# A helical minibinder on a bacterial response regulator

The target is a response regulator from Pseudomonadota, possibly one domain of a larger protein. The binder is a minibinder of 89 residues. All structures and binding outcomes described here come from computation, and none has been measured.

Target sequence: MSQSIRGSKVLVVEDEVLIFMMLEDMLSDLGATVAGHATGVAEGVSLVERGGFDVAILDLNLNGTKVFPVAEALQTRGLPFLFTSGYGSAALDGRFADQTCIDKPYQVADISRALSKALSEKVDSPES

Starting design: MENEARRMVVELLIEFIERFVPEGPALEEARRVAERMRERVRREGRATEEDIEELMRELKRILRKYGLSVELLERLYRLIVRYARRAAQ

A model of the two together, with the target as the first chain:
Amino acid sequence: MSQSIRGSKVLVVEDEVLIFMMLEDMLSDLGATVAGHATGVAEGVSLVERGGFDVAILDLNLNGTKVFPVAEALQTRGLPFLFTSGYGSAALDGRFADQTCIDKPYQVADISRALSKALSEKVDSPES
Amino acid sequence: MENEARRMVVELLIEFIERFVPEGPALEEARRVAERMRERVRREGRATEEDIEELMRELKRILRKYGLSVELLERLYRLIVRYARRAAQ
Repeated sequence: MSQSIRGSKVLVVEDEVLIFMMLEDMLSDLGATVAGHATGVAEGVSLVERGGFDVAILDLNLNGTKVFPVAEALQTRGLPFLFTSGYGSAALDGRFADQTCIDKPYQVADISRALSKALSEKVDSPES
Repeated sequence: MENEARRMVVELLIEFIERFVPEGPALEEARRVAERMRERVRREGRATEEDIEELMRELKRILRKYGLSVELLERLYRLIVRYARRAAQ
């Protein structure tokens, strides 16, 4: 139950309007909501530090700048995330070689699988 | 829908080609369709609903021809139209 997409709050780091519109719509179809949206690295890191989300979707390129500082902030806090990339696989930094990365074009099913995987890797502290 | 909104729809559909169609023959064919449409709109100074329908039909044909799903194009078309109508207010 703690790994369900429905009811999940998603941080989206994406600078393209068309892509963000698509992601928000796909997340809505899955029963998730956008808890925050950043279009740049500094804003993205700030939203990670604020918290209030269950998983993040990070576009590898933000207006020509790599998203990796946001990914580092997420890793440091043990927060789950996945990458999206432009056409053709982007080489991930070795630090993130094992992270899920969805190449465009992607569909709702691709987002669903990646979110489910990321949420399943989230560590919850059970209360006794 | 007004001419400003229709021209915006055409341009955003053409942007879809560059953002979401994989490199290769599908992209090359889609670019040729886009160039013909862009030139027609430039020459006529307007875009019609029939122009948009033709562009959508051609993009779907290309995606299907190369075994690509049309689901993303159909989803984005609805979002693009909504956006263009609001932006042209």

The starting design meets the target mainly through its first and fourth helices. On helix 4, L72, L76, L79, I80 and Y83 cover a hydrophobic patch formed by the target's L18, M21, M22 and P105, while R75 makes salt bridges to the target's D25 and D29. On helix 1, F20 rests against the target's L18, I19 and M22, and R19 pairs with the target's E16, which also lies near the like charge of the binder's E15. The binder's loop residue S69 hydrogen bonds to the target's Q107.

Each mutation is made in the binder and compared with the current lead, the best design up to that point.

## 1. Mutant R19K

Relative to the starting design, R19K is predicted to bind about the same. On helix 1, the arginine forms a salt bridge with the target's E16 and a backbone hydrogen bond with the target's Y87. Lysine keeps the positive charge and still lies against E16, but makes neither bond. Those bonds may contribute little, or small shifts elsewhere may offset their loss. The mutation is not kept.

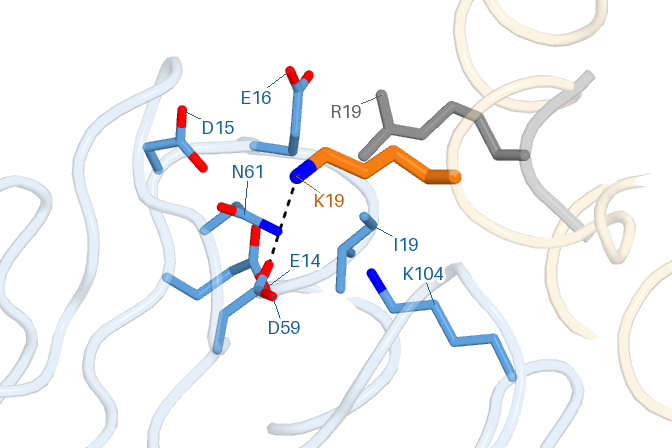
R19K near the target's E16, I19 and K104, with the old side chain in gray, the new one in orange and target residues in blue. Dashes in these pictures mark polar contacts in a single prediction; the discussion ignores those that don't recur across predictions.

## 2. Mutant E71P

Computed binding for E71P is essentially unaltered. The glutamate, on helix 4, only grazes the target's Q107 and V108, and proline makes no lasting contact. Proline usually disrupts a helix, but this position lies near the start of one, where it is often tolerated. The lead keeps E71.

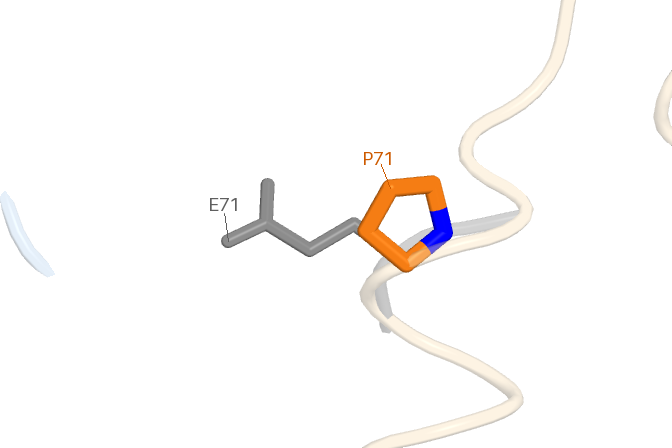
E71P, with the old binder laid onto the new pose and no target residue close enough to be drawn.

## 3. Mutant L79Y

In the model, L79Y seems to diminish affinity. The leucine, on helix 4, sits against the target's M21 and D25. With tyrosine, the complex cannot be placed reliably, so the new contacts are unknown. A long, rigid ring may be too much for a space that suits leucine. L79 stays.

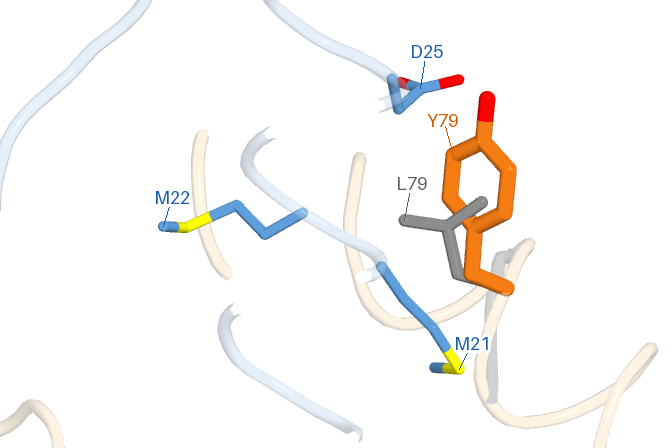
L79Y laid onto the earlier design's pose, beside the target's M21, M22 and D25.

## 4. Mutant E71Q

Compared with the current lead, E71Q is expected to bind much the same. Glutamine removes the charge while preserving the shape, and it just brushes the target's Q107. Together with the proline result, this suggests that position 71 is peripheral to the interface. The mutation is dropped.

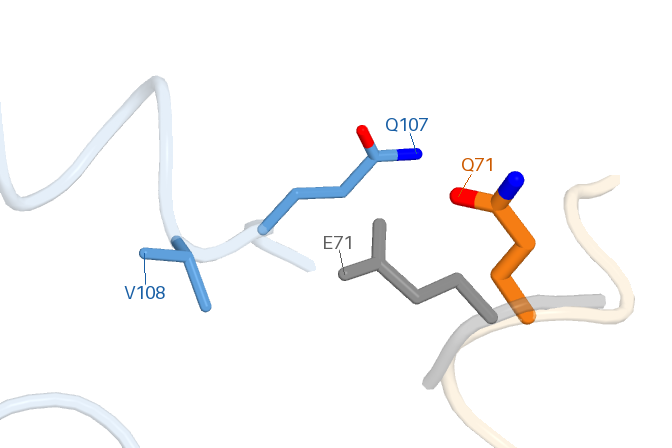
E71Q beside the target's Q107 and V108.

## 5. Mutant L76W

The calculation for L76W gives tighter binding to the target. The leucine, on helix 4, touches the target's L18 and M22, whereas the tryptophan settles against L18. Neighboring binder residues gain contacts, R75 with the target's M22 and Y83 with its L18. The broad indole ring plausibly helps the helix as a whole fit this hydrophobic patch. L76W is carried forward as the current lead.

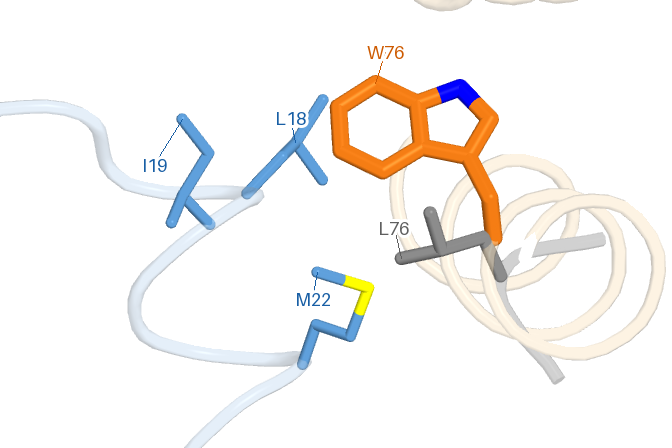
L76W with the target's L18, I19 and M22.

## 6. Mutant I62V

I62V appears to leave predicted affinity intact. The position is on helix 3, and neither isoleucine nor valine engages the target in a sustained way. Removing one carbon away from the interface is evidently tolerated, but brings no advantage, and the lead keeps I62.

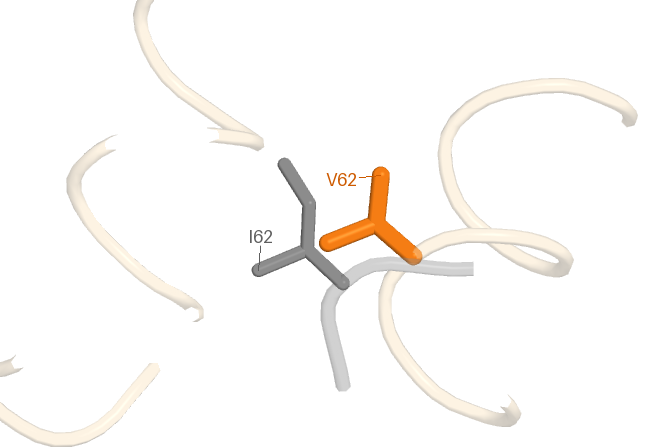
I62V, with no target residue close enough to be drawn.

## 7. Mutant L79Y in the presence of W76

Relative to the current lead, L79Y is predicted to bind far worse. In this background the leucine lies against the target's M22, and tyrosine again leaves the model without a dependable binding arrangement. The neighboring tryptophan does not appear to have made room for a ring here. L79 is retained.

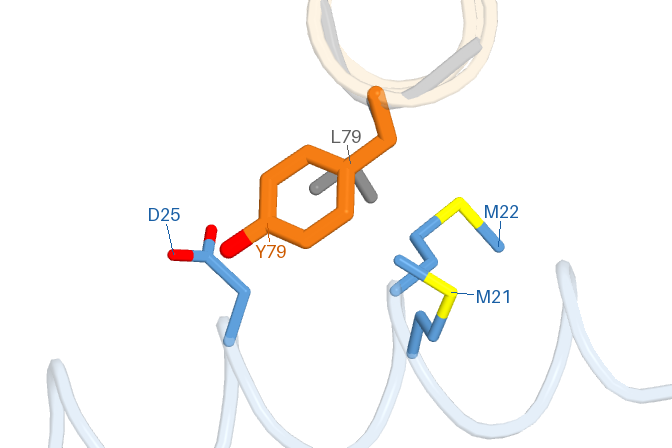
L79Y with the target's M21, M22 and D25.

## 8. Mutant V21M

For V21M, computed binding is about unchanged. The binder's V21 lies in the loop after helix 1 and has no persistent contact with the target. The longer, more flexible methionine finds none either, so its added hydrophobic surface apparently goes unused. The lead keeps valine.

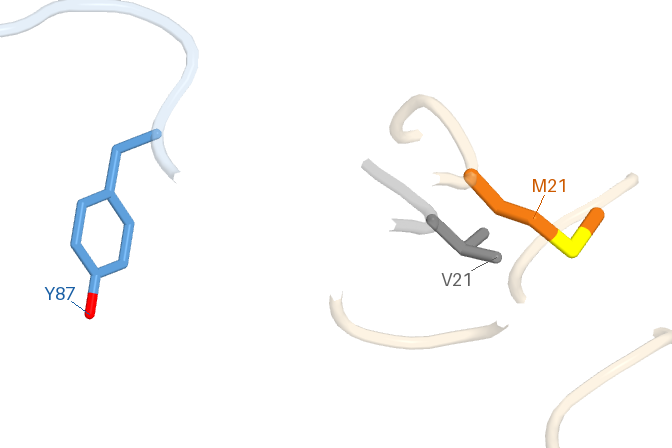
V21M near the target's Y87.

## 9. Mutant F20M

F20M seems to preserve modelled affinity. In the current lead, this helix 1 phenylalanine touches the target's I19, M22, K104 and P105. Methionine keeps I19, M22 and P105 but loses K104. At this stage a flexible hydrophobic chain can apparently stand in for the phenyl ring. The mutation is not adopted.

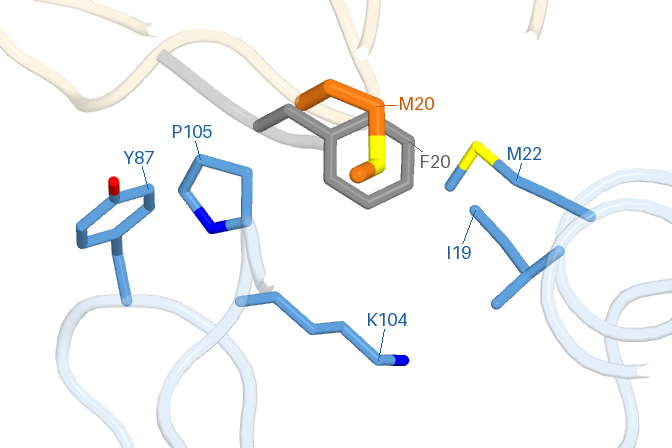
F20M among the target's I19, M22, Y87, K104 and P105.

## 10. Mutant F20W

Against the current lead, F20W is expected to bind better. Tryptophan retains the phenylalanine's contacts with the target's I19, M22, K104 and P105, and extends to Y106. Nearby, the binder's P22 meets the target's P105, its E23 meets Y87, and its L72 trades M22 for Y106. The larger ring probably bridges the target's helix and the adjacent loop more completely. F20W joins L76W in the lead.

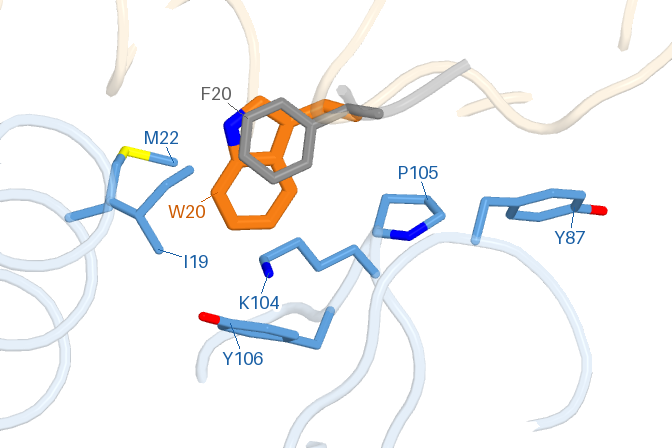
F20W among the target's I19, M22, Y87, K104, P105 and Y106.

## 11. Mutant W76V

Computed for W76V is weaker binding to the target. In the current lead, the tryptophan spans the target's L18, I19 and M22, of which valine reaches only M22. The binder's L72 also slips from the target's Y106 and Q107 to M22, and R75 loses its own contact with M22. With the earlier gain over leucine, this suggests that position 76 needs size as well as hydrophobicity. W76 stays.

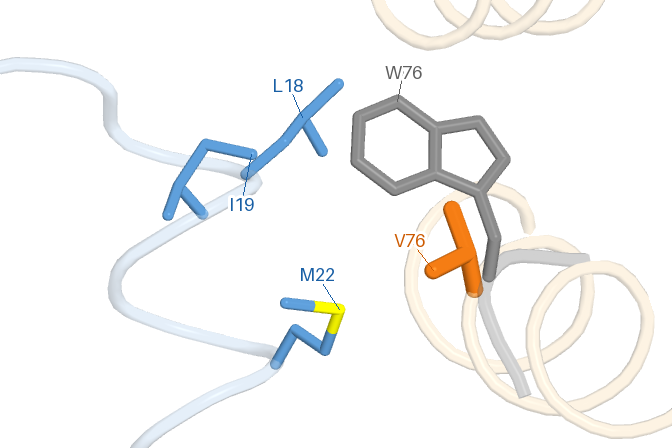
W76V with the target's L18, I19 and M22.

## 12. Mutant P22F

P22F appears to lower predicted affinity. The binder's proline, in the loop after helix 1, nestles against the target's Y87 and P105. Phenylalanine, although larger, holds no contact with the target, and the binder's L79 loses touch with the target's M21. Proline restricts the backbone and may hold this loop in a shape that fits. The lead keeps P22.

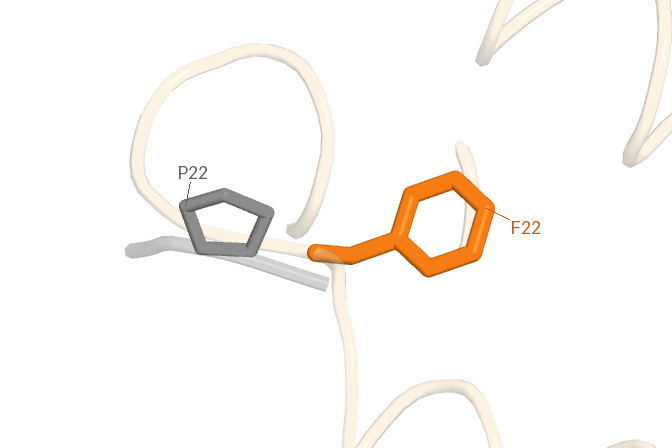
P22F, with the old binder laid onto the new pose and no target residue close enough to be drawn.

## 13. Mutant L12I

Relative to the current lead, L12I is predicted to bind far worse. Both side chains touch the target's L18 from helix 1, so the contacts do not explain the drop. Isoleucine branches closer to the backbone than leucine does, which might disturb the helix or its local fit. The mutation is discarded.

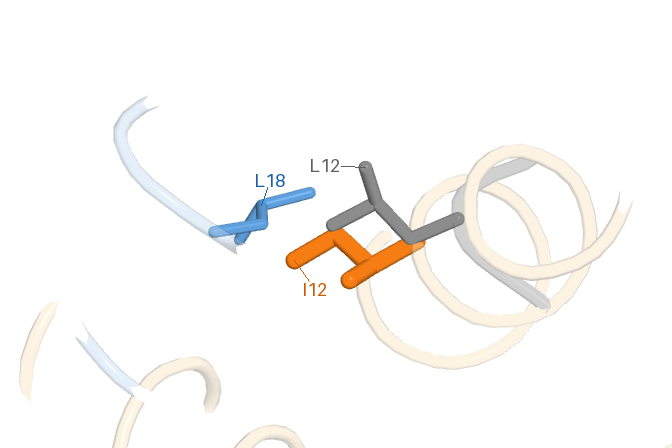
L12I beside the target's L18.

## 14. Mutant L12F

The model gives L12F tighter binding to the target. Phenylalanine meets the same target residue, L18, while the binder's E23 loses its contact with the target's Y87. Again the contacts offer no clear explanation. One reading that fits all the residues tried here is that the site favors bulk farther from the backbone and penalizes branching close to it. L12F enters the lead alongside F20W and L76W.

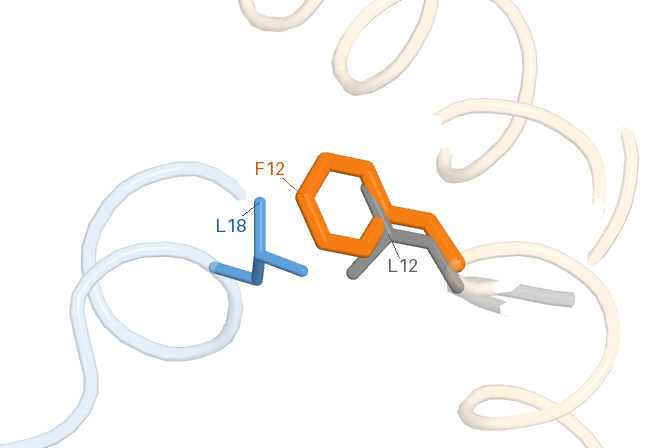
L12F beside the target's L18.

## 15. Mutant R78Y

R78Y seems to diminish modelled affinity sharply. In the current lead, this helix 4 arginine forms a salt bridge with the target's D25. Tyrosine is uncharged and makes no stable contact in its place. The likely cost is the lost charge pairing at the acidic edge of the hydrophobic patch. R78 is retained.

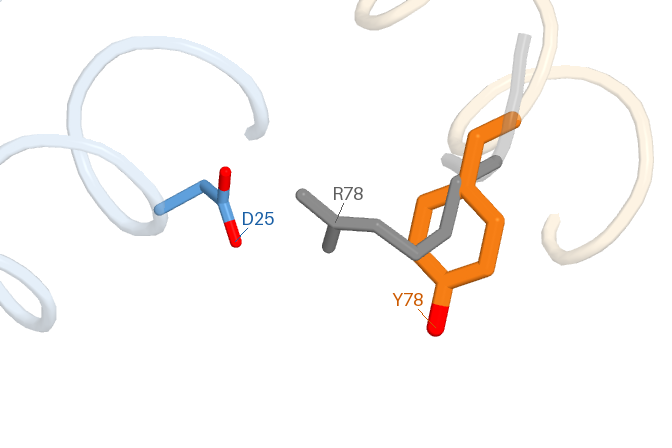
R78Y beside the target's D25.

## 16. Mutant L79F

Compared with the current lead, L79F is expected to bind far worse. The leucine fits among the target's M21, M22 and D25, and with phenylalanine no trustworthy pose emerges. Since phenylalanine lacks tyrosine's hydroxyl, the difficulty common to both is probably the size and shape of the ring. L79 stays.

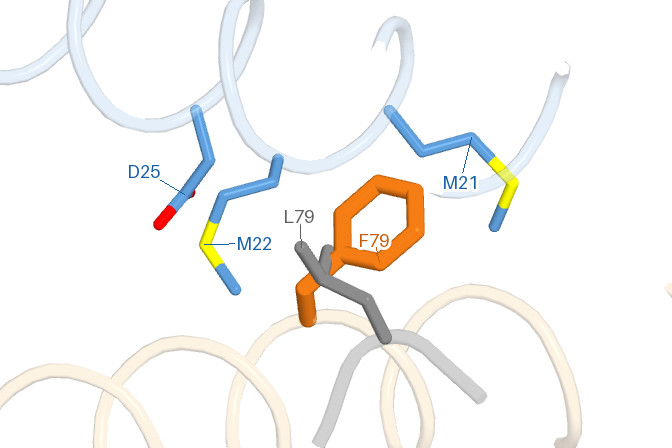
L79F with the target's M21, M22 and D25.

## 17. Mutant R75V

Computed binding for R75V is much weaker. The arginine does double duty on helix 4, lying along the target's M22 and M26 while its charged tip pairs with D25 and D29. With valine, the model cannot settle on a position for the binder. A short, neutral side chain presumably supplies neither the reach nor the charge, though this mutant does not separate the two. The lead keeps R75.

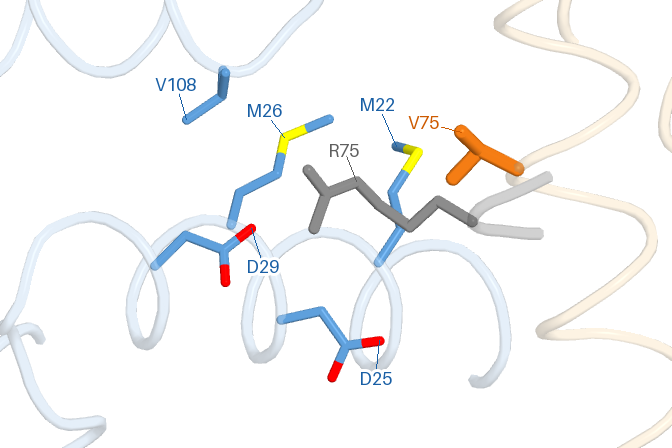
R75V with the target's M22, D25, M26, D29 and V108.

## 18. Mutant W20M

W20M appears to reduce predicted affinity greatly. Methionine keeps contact with the target's M22 and P105 but gives up I19, K104 and Y106. It earlier matched phenylalanine, but the comparison is now with tryptophan, in a lead that also carries F12. The results are consistent with indole covering the site better than either smaller side chain. W20 is retained.

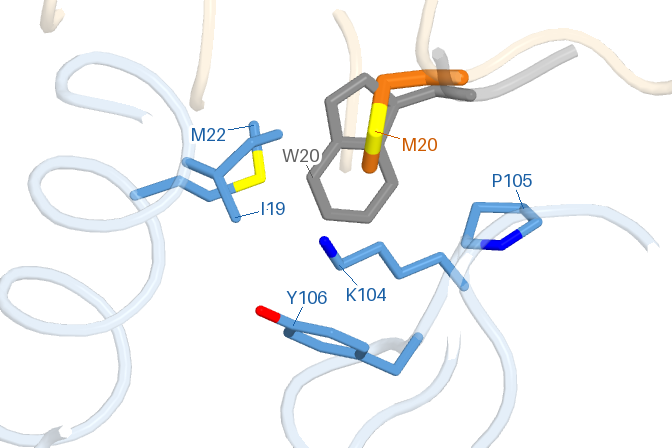
W20M among the target's I19, M22, K104, P105 and Y106.

## The resulting design

The best design overall is L12F/F20W/L76W. It is predicted to bind far better than the starting design, and its interface is modelled with confidence.

Final sequence: MENEARRMVVEFLIEFIERWVPEGPALEEARRVAERMRERVRREGRATEEDIEELMRELKRILRKYGLSVELLERWYRLIVRYARRAAQ

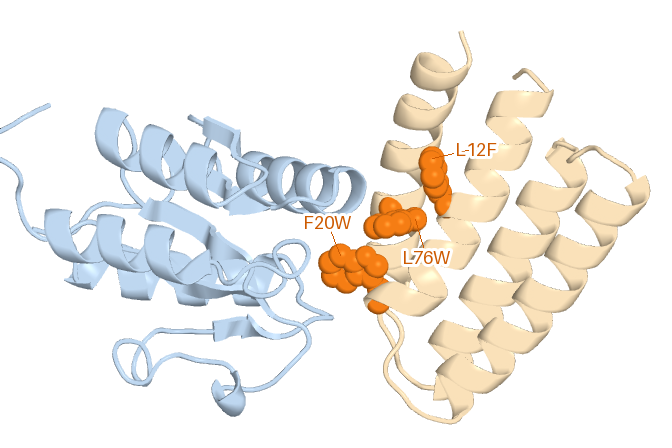
The whole final complex, with the target in pale blue, the binder in pale orange and the side chains that differ from the start as orange spheres.

## What this target wants from a binder

The predictions favor broad hydrophobic coverage of the target's helical L18, I19, M21 and M22, extending to its loop from K104 to Q107. On the binder, that means tryptophan at 76 across the patch, tryptophan at 20 between helix and loop, and phenylalanine at 12 against L18. Leucine is preferred to the aromatics tried at 79, and proline to phenylalanine at 22. The binder's L72, I80 and Y83 complete the surface, although they were not varied.

At the acidic edge, the predictions favor arginines at binder positions 75 and 78, the first pairing with the target's D25 and D29 and the second with D25. The binder's R19 pairs with the target's E16, but lysine served about as well in the starting design. The substitutions tried at binder positions 21, 62 and 71 make little difference.

The changes to avoid, by these predictions, are an aromatic ring at 79, isoleucine at 12, phenylalanine at 22, smaller replacements for the tryptophans, and the neutral replacements tried at 75 and 78. Added bulk is favored only at particular positions: a ring that helps at 76 hurts one helical turn away at 79.